# A nanobody against an Rrf2 family regulator

The surface this nanobody covers is made of strands, loops and parts of helices on an Rrf2 family transcriptional regulator from Phycisphaerae.

Target sequence: MRLGRASSYAIFATAHLAQHMNGKPIQGRDIAEACGVPAGHLLKILQQLVRAQILSSERGPAGGFLLRKGARDITLLEIVEAIDGPISGDLQLRKVADEKEPTRRRLELTCRQVANHTRDVLRKADIAQLAGLR

Starting nanobody: QVQLVESGGGSVQAGGSLRLSCAASGSTFGIIIMGWYRQAPGKQRELVAAIYRNGYPGYADFVKGRFTISRDNAKNTVYLQMNSLKPEDTAVYYCKAYKLPEDDPHQTESYWGQGTQVTVSS

Predicted starting complex, target first:
């Protein structure tokens, strides 16, 4: 499994904010430059994180983006799910297959276990740990 | 509307300590961050420290462990304990708060206090 590009950018941008936002907003172009990410893509990602209430923004010339809560309270799980949607074990099998078919049932159980383990790992990881902060 | 009132400023010899306080009043629901900025004569206002509602703090690099920010949520008050003061810490210290307005929870508004003078003599 690998993280999607947008989720990876979201994690890095959030970590950058945690490392350099000592209680002041950082402009989106400055975050994009620091992360080496195209500004147009990053701004869209930052807006998604604002909608998910992981970040907030301040308007005006001294404005920019802020963490909405302390870095130790921001999990990688909530970032990934804000960008890519809920992590689930859903199968995209053809609907002609019987839901009670044993092979289908066993595959569905395995996929749910993979999704649950992935969610558990990401839930235990927070931005403060990733950014090397206390 | 939020009002911020600073106190605790004054004059002190180098190496001394001061404790600044900032009390928030008015519509304080939705304040997510409170912090301190300072402005020395002829310089731009710069961040000193800030603290989230949950107590998670942030500090400017020049603080180097000399200052500690804390808050009392029951009193809507933030404190800055300033130790090992140096003459270059001489400035007006301003409290700042960021609030999420009820009608736009994705945009913050900010409020400033009036400032309190800190003077550190050699």
């Amino acid at each position: 499994m690998r993280l999607g590009r947008a989720s990876s950018y979201a994690i890095f941008a959030t970590a950058h904010l945690a490392q350099h936002m000592n209680g002041k907003p950082i402009q989106g172009r400055d975050i994009a430059e620091a992360c080496g990410v195209p500004a147009g893509h990053l701004l869209k990602i930052l807006q998604q994180l604002v909608r998910a209430q992981i970040l907030s923004s301040e308007r005006g010339p001294a404005g920019g983006f802020l963490l909405r809560k302390g870095a130790r309270d921001i999990t990688l799980l909530e970032i990934v799910e804000a960008i890519d949607g809920p992590i689930s074990g859903d199968l995209q099998l053809r609907k002609v297959a019987d839901e009670k078919e044993p092979t289908r049932r066993r595959l569905e159980l395995t996929c749910r276990q993979v999704a649950n383990h992935t969610r558990d790992v990401l839930r235990k990881a927070d931005i403060a740990q990733l950014a090397g902060l206390r | 509307q939020v009002q911020l009132v600073e106190s605790g400023g004054g004059s002190v010899q180098a190496g001394g300590s001061l404790r600044l306080s900032c009390a928030a009043s008015g519509s304080t629901f939705g304040i997510i961050i409170m912090g301190w900025y300072r402005q020395a004569p002829g310089k731009q206002r710069e961040l000193v420290a800030a603290i989230y509602r949950n107590g998670y703090p942030g500090y400017a690099d020049f603080v180097k462990g000399r200052f500690t920010i804390s808050r009392d949520n029951a009193k809507n008050t933030v404190y800055l304990q300033m130790n090992s003061l140096k003459p270059e810490d001489t400035a007006v210290y301003y409290c700042k708060a960021y609030k999420l307005p009820e009608d736009d929870p994705h945009q913050t508004e900010s409020y400033w206090g009036q400032g309190t003078q800190v003077t550190v003599s050699s």

Every structure and outcome here is a model's prediction, with nothing measured in the laboratory. Residues are numbered sequentially along each chain, without an antibody numbering scheme. Each candidate makes one substitution in the current lead, initially the starting nanobody, and is compared with that lead.

## CDR3 along the target's strands

Q: What does T108→V in the binder's CDR3 do?

A: It is predicted to boost binding, and V108 is carried forward. Valine keeps the backbone-to-backbone hydrogen bond with the target's S57, gives up threonine's other bond to that backbone, and packs against target E58 instead of L66. Binder Y37 and L47 also lose contacts with target G23, as does Y98 with target L66. A nonpolar branch may suit the carbon stretch of E58 well enough to offset these losses.

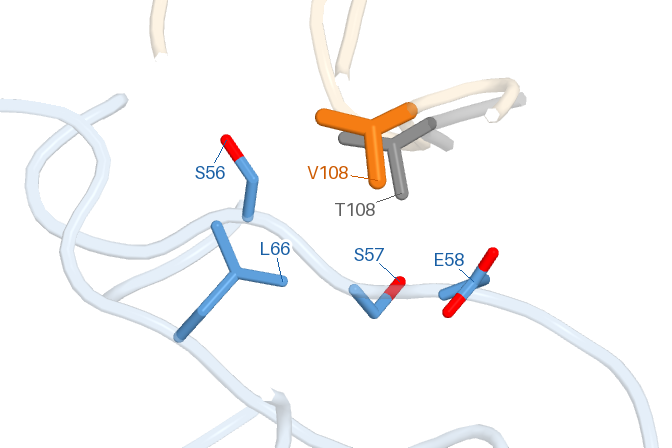
T108→V near target S56, S57, E58 and L66, with the old side chain gray, the new one orange and target residues blue. In every panel, a dashed line is a polar contact in that particular model; the description keeps to bonds found in a majority of the models.

Q: How does Y98→F, also in CDR3, compare?

A: It performs about the same in silico, so Y98 stays. Both rings rest against the target's P25 and E58, suggesting that the hydroxyl adds little in this lead.

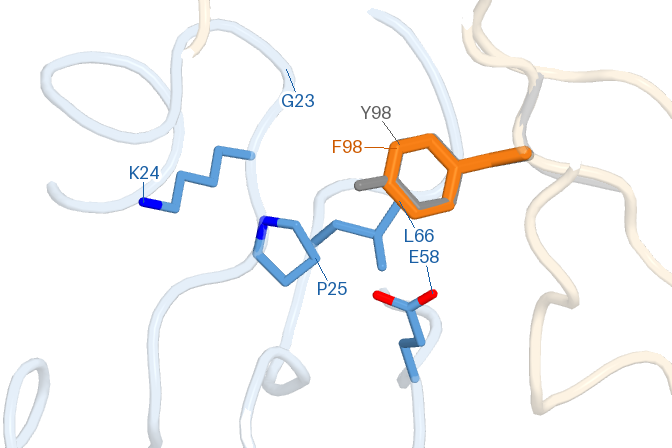
Y98→F with target G23, P25, E58 and L66.

Q: What follows from P105→D in CDR3?

A: Predicted binding is essentially unchanged, and P105 remains. Proline only grazes the target's Q53 and R68. Aspartate hydrogen-bonds to Q53 and forms both a salt bridge and a backbone hydrogen bond with R68. The cost of taking polar groups out of water, or of loosening the loop, may cancel these gains.

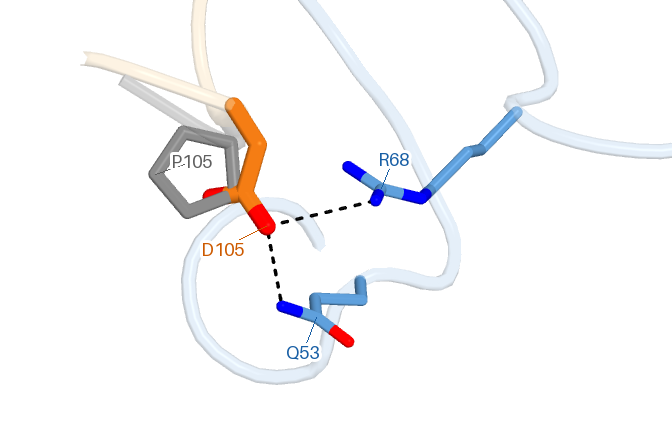
P105→D beside target Q53 and R68.

Q: And P105→N?

A: This is computed to be neutral, leaving the current lead in place. Asparagine just brushes the target's Q53, S56 and R68. With three different side chains faring alike, position 105 appears tolerant.

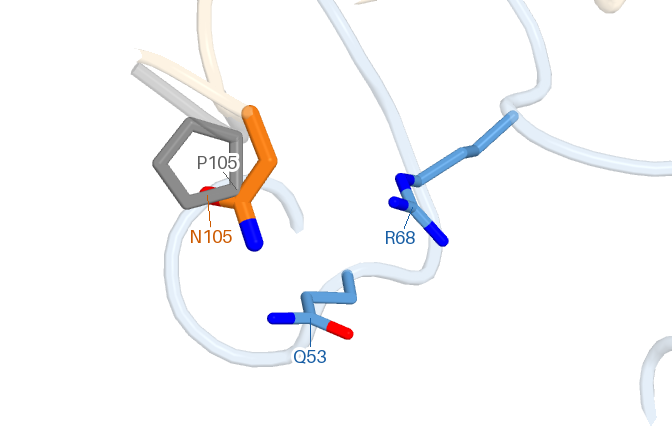
P105→N beside target Q53 and R68.

## CDR2 and CDR3 at the target's helices and strands

Q: What is the effect of Y56→R in CDR2?

A: The candidate is expected to be a weaker binder and is set aside. Tyrosine lies against the target's G70, A71 and R72. The arginine variant yields no reliable pose, so its contacts are unknown, but losing a flat ring and placing positive charge near R72 are plausible costs.

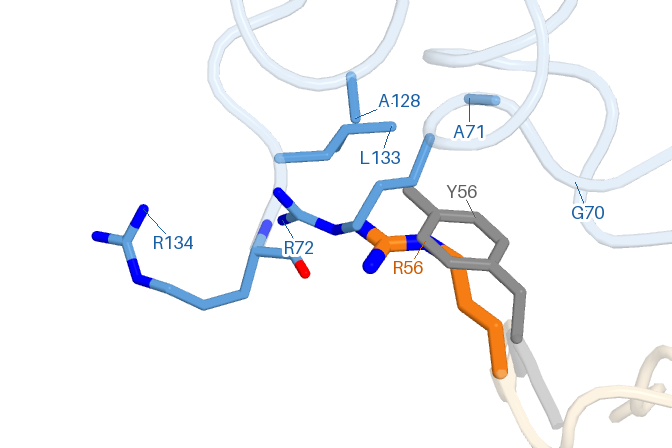
Y56→R with target G70, A71, R72 and R134.

Q: How does Q107→K in CDR3 fare?

A: It underperforms in silico, so Q107 is kept. Glutamine both hydrogen-bonds to and packs against the target's R59. The model cannot place the lysine variant with confidence. Lysine's side chain cannot accept a hydrogen bond from arginine and may be repelled by it.

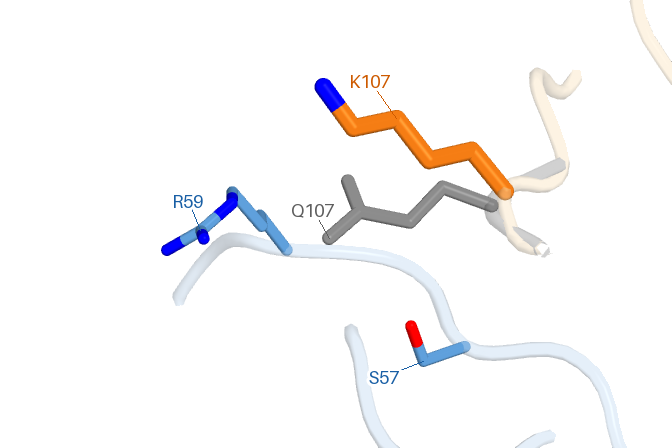
Q107→K near target S57 and R59.

Q: What happens with N54→S in CDR2?

A: The substitution is computed to be favorable, and S54 joins V108 in the current lead. Asparagine hydrogen-bonds to the target's D73, whereas serine makes only glancing contact in this model. The contacts do not explain the gain.

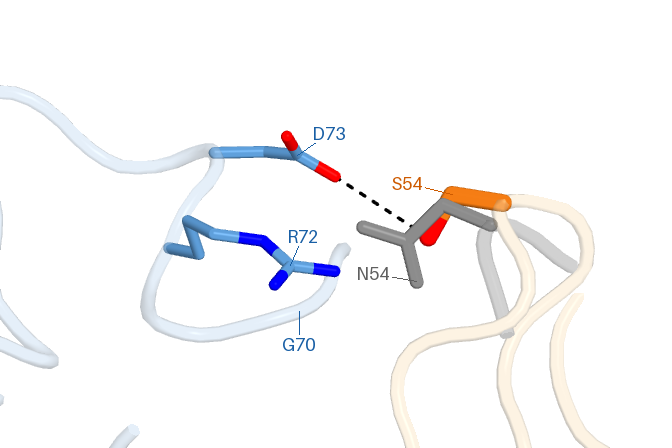
N54→S near target G70, R72 and D73.

Q: What does V108→R do in CDR3?

A: It is predicted to diminish binding sharply, and V108 stays. Valine pairs its backbone with the target's S57 and packs against E58. Although arginine could in principle form a salt bridge with E58, no dependable pose emerges. Its length may be hard to accommodate where the two backbones run so close.

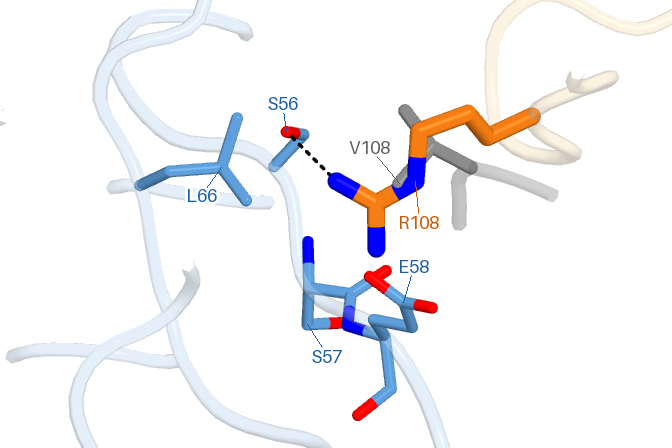
V108→R with target S56, S57, E58 and L66.

## The three CDRs across the site

Q: How does I33→W in CDR1 turn out?

A: It is computed to be unfavorable and is dropped. Isoleucine scarcely reaches the target's L66 and L67, while tryptophan packs against target G23. Binder Y98 gains contact with target L66, but binder Y59 loses its backbone hydrogen bond to target N22. The bulky ring may disturb how the nanobody sits on this loop.

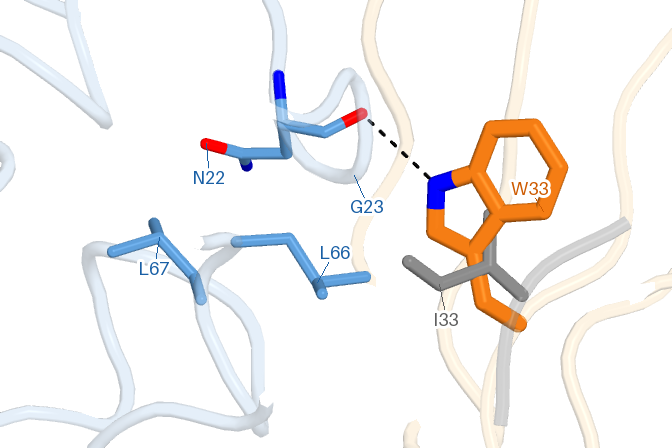
I33→W with target N22, G23, L66 and L67.

Q: What comes of Y52→E in CDR2?

A: A much weaker binder is expected, so Y52 is retained. Tyrosine nestles against the target's M21, L67, R68, K69 and G70 and hydrogen-bonds to the L67 backbone. The glutamate variant has no trustworthy pose. Nearby positive charges apparently cannot make up for the loss of the ring's broad packing and its hydroxyl.

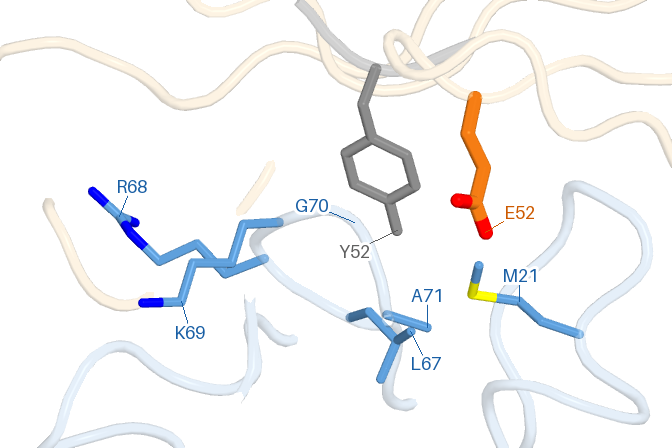
Y52→E among target M21, L67, R68, K69 and G70.

Q: How does Y56→V in CDR2 compare?

A: This candidate underperforms badly in silico, and Y56 stays. Where tyrosine spans the target's G70, A71 and R72, valine reaches only G70. Taken with the arginine result, this suggests that the patch needs a broad, flat side chain, which neither length nor hydrophobicity alone supplies.

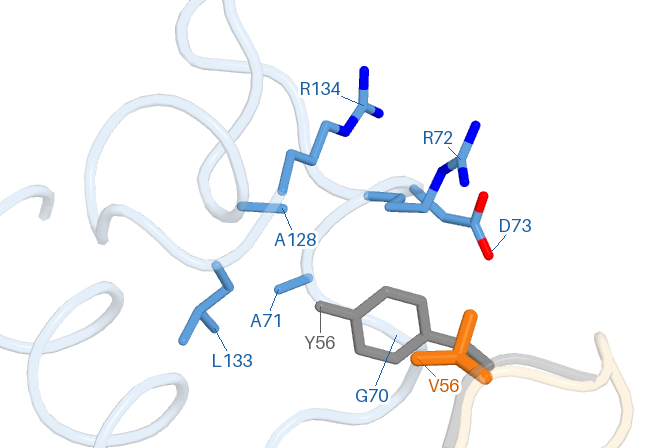
Y56→V with target G70, A71, R72 and D73.

Q: What is the outcome of S110→T in CDR3?

A: It is computed to be strongly unfavorable, so S110 remains. Serine hydrogen-bonds to the target's E58, while threonine merely packs against it. The added methyl may turn the hydroxyl away and leave the carboxylate without its partner.

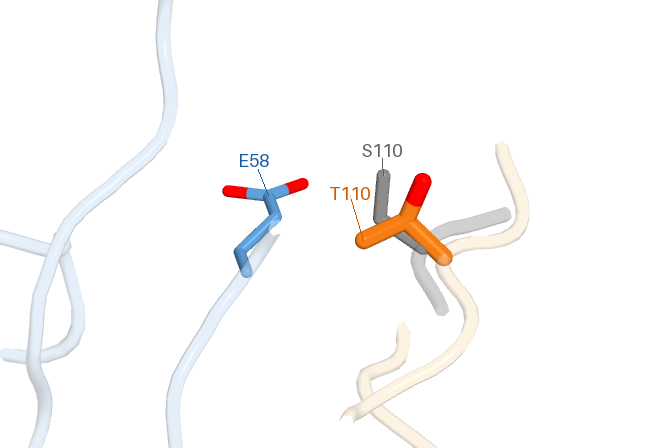
S110→T beside target E58.

Q: What does I33→L in CDR1 do?

A: It outperforms the current lead in silico, and L33 is carried forward with S54 and V108. In place of isoleucine's faint contact with the target's L66 and L67, leucine packs against target G23, and binder Y98 gains contact with L66. Tryptophan makes both gains too, so the difference may lie in leucine reaching the loop with less bulk.

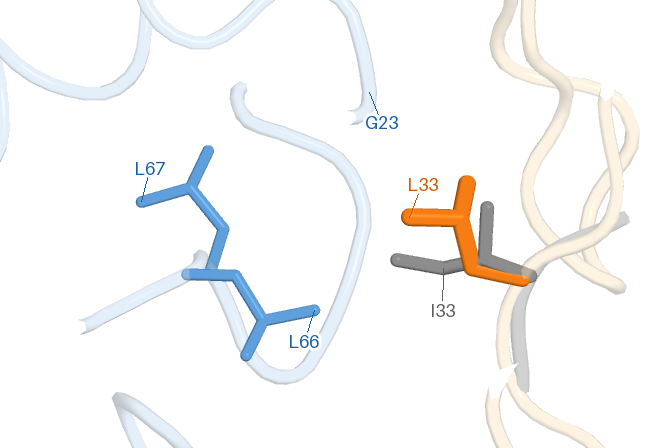
I33→L with target G23, L66 and L67.

Q: How does E102→P in CDR3 fare?

A: No real change in binding is predicted, and E102 is kept. Neither residue makes lasting contact with the target, and the loop seems to tolerate proline's rigidity here.

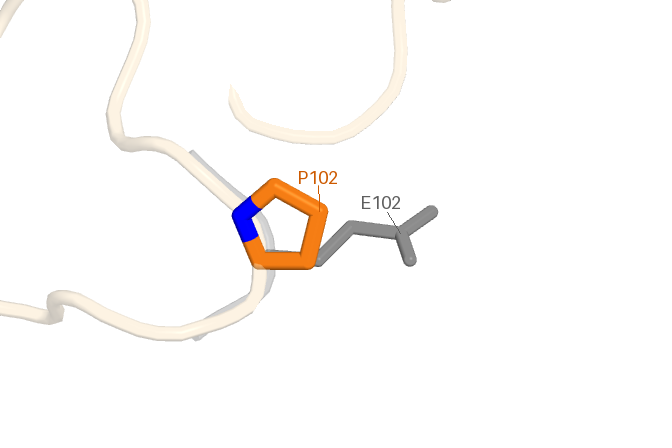
E102→P, with no target residue close enough to be drawn.

Q: What happens when V108→T restores the starting residue in CDR3?

A: The reversal is predicted to diminish binding, so V108 stays. Threonine keeps the backbone pairing with the target's S57 and recovers the additional bond to that backbone, while binder Y98 gains a hydrogen bond to the backbone of target G23. Packing against target E58 is lost, however, which again suggests that nonpolar contact is worth more here than extra hydrogen bonds.

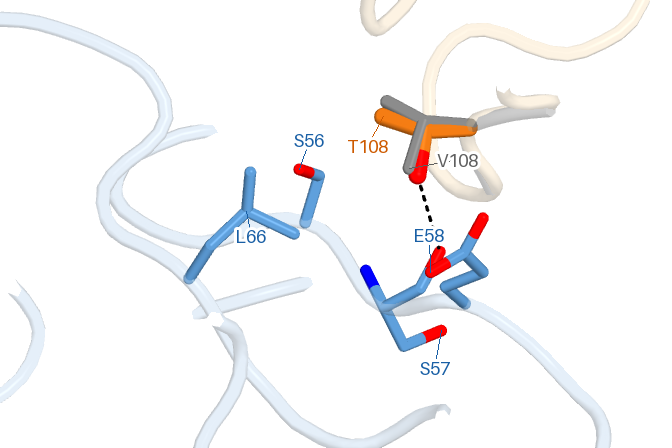
V108→T with target S56, S57, E58 and L66.

## The whole interface

The best design overall carries I33→L, N54→S and T108→V.

Final nanobody: QVQLVESGGGSVQAGGSLRLSCAASGSTFGIILMGWYRQAPGKQRELVAAIYRSGYPGYADFVKGRFTISRDNAKNTVYLQMNSLKPEDTAVYYCKAYKLPEDDPHQVESYWGQGTQVTVSS

It is expected to be a far stronger binder than the starting nanobody, although the modelled interface is only moderately confident. In this model, binder S54 does hydrogen-bond to target D73.

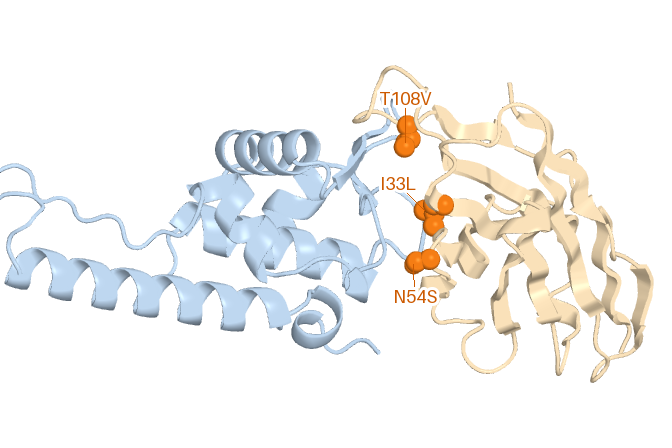
The whole final complex, with the target pale blue, the binder pale orange and side chains that differ from the start shown as orange spheres.

The predictions favor tyrosines at binder positions 52 and 56, covering the target's M21 and its stretch from L67 to R72. Along the target's S57 to R59, they favor glutamine at 107, compact nonpolar valine at 108 and serine at 110 as a hydrogen-bond partner for E58. Leucine at binder position 33 suits target G23, and small polar serine at 54 suits the area by target D73. Either tyrosine or phenylalanine serves at 98, while 102 and 105 tolerate the substitutions tried. Binder H106 contacts the target's V50, R51 and S57 but is never varied, so its importance is untested.

The predictions argue against positive charge at binder positions 56, 107 and 108, against replacing the ring at 52 with glutamate or at 56 with valine, against tryptophan at 33, and against threonine at 108 or 110. On this surface, a close fit appears to count for more than added polar contacts.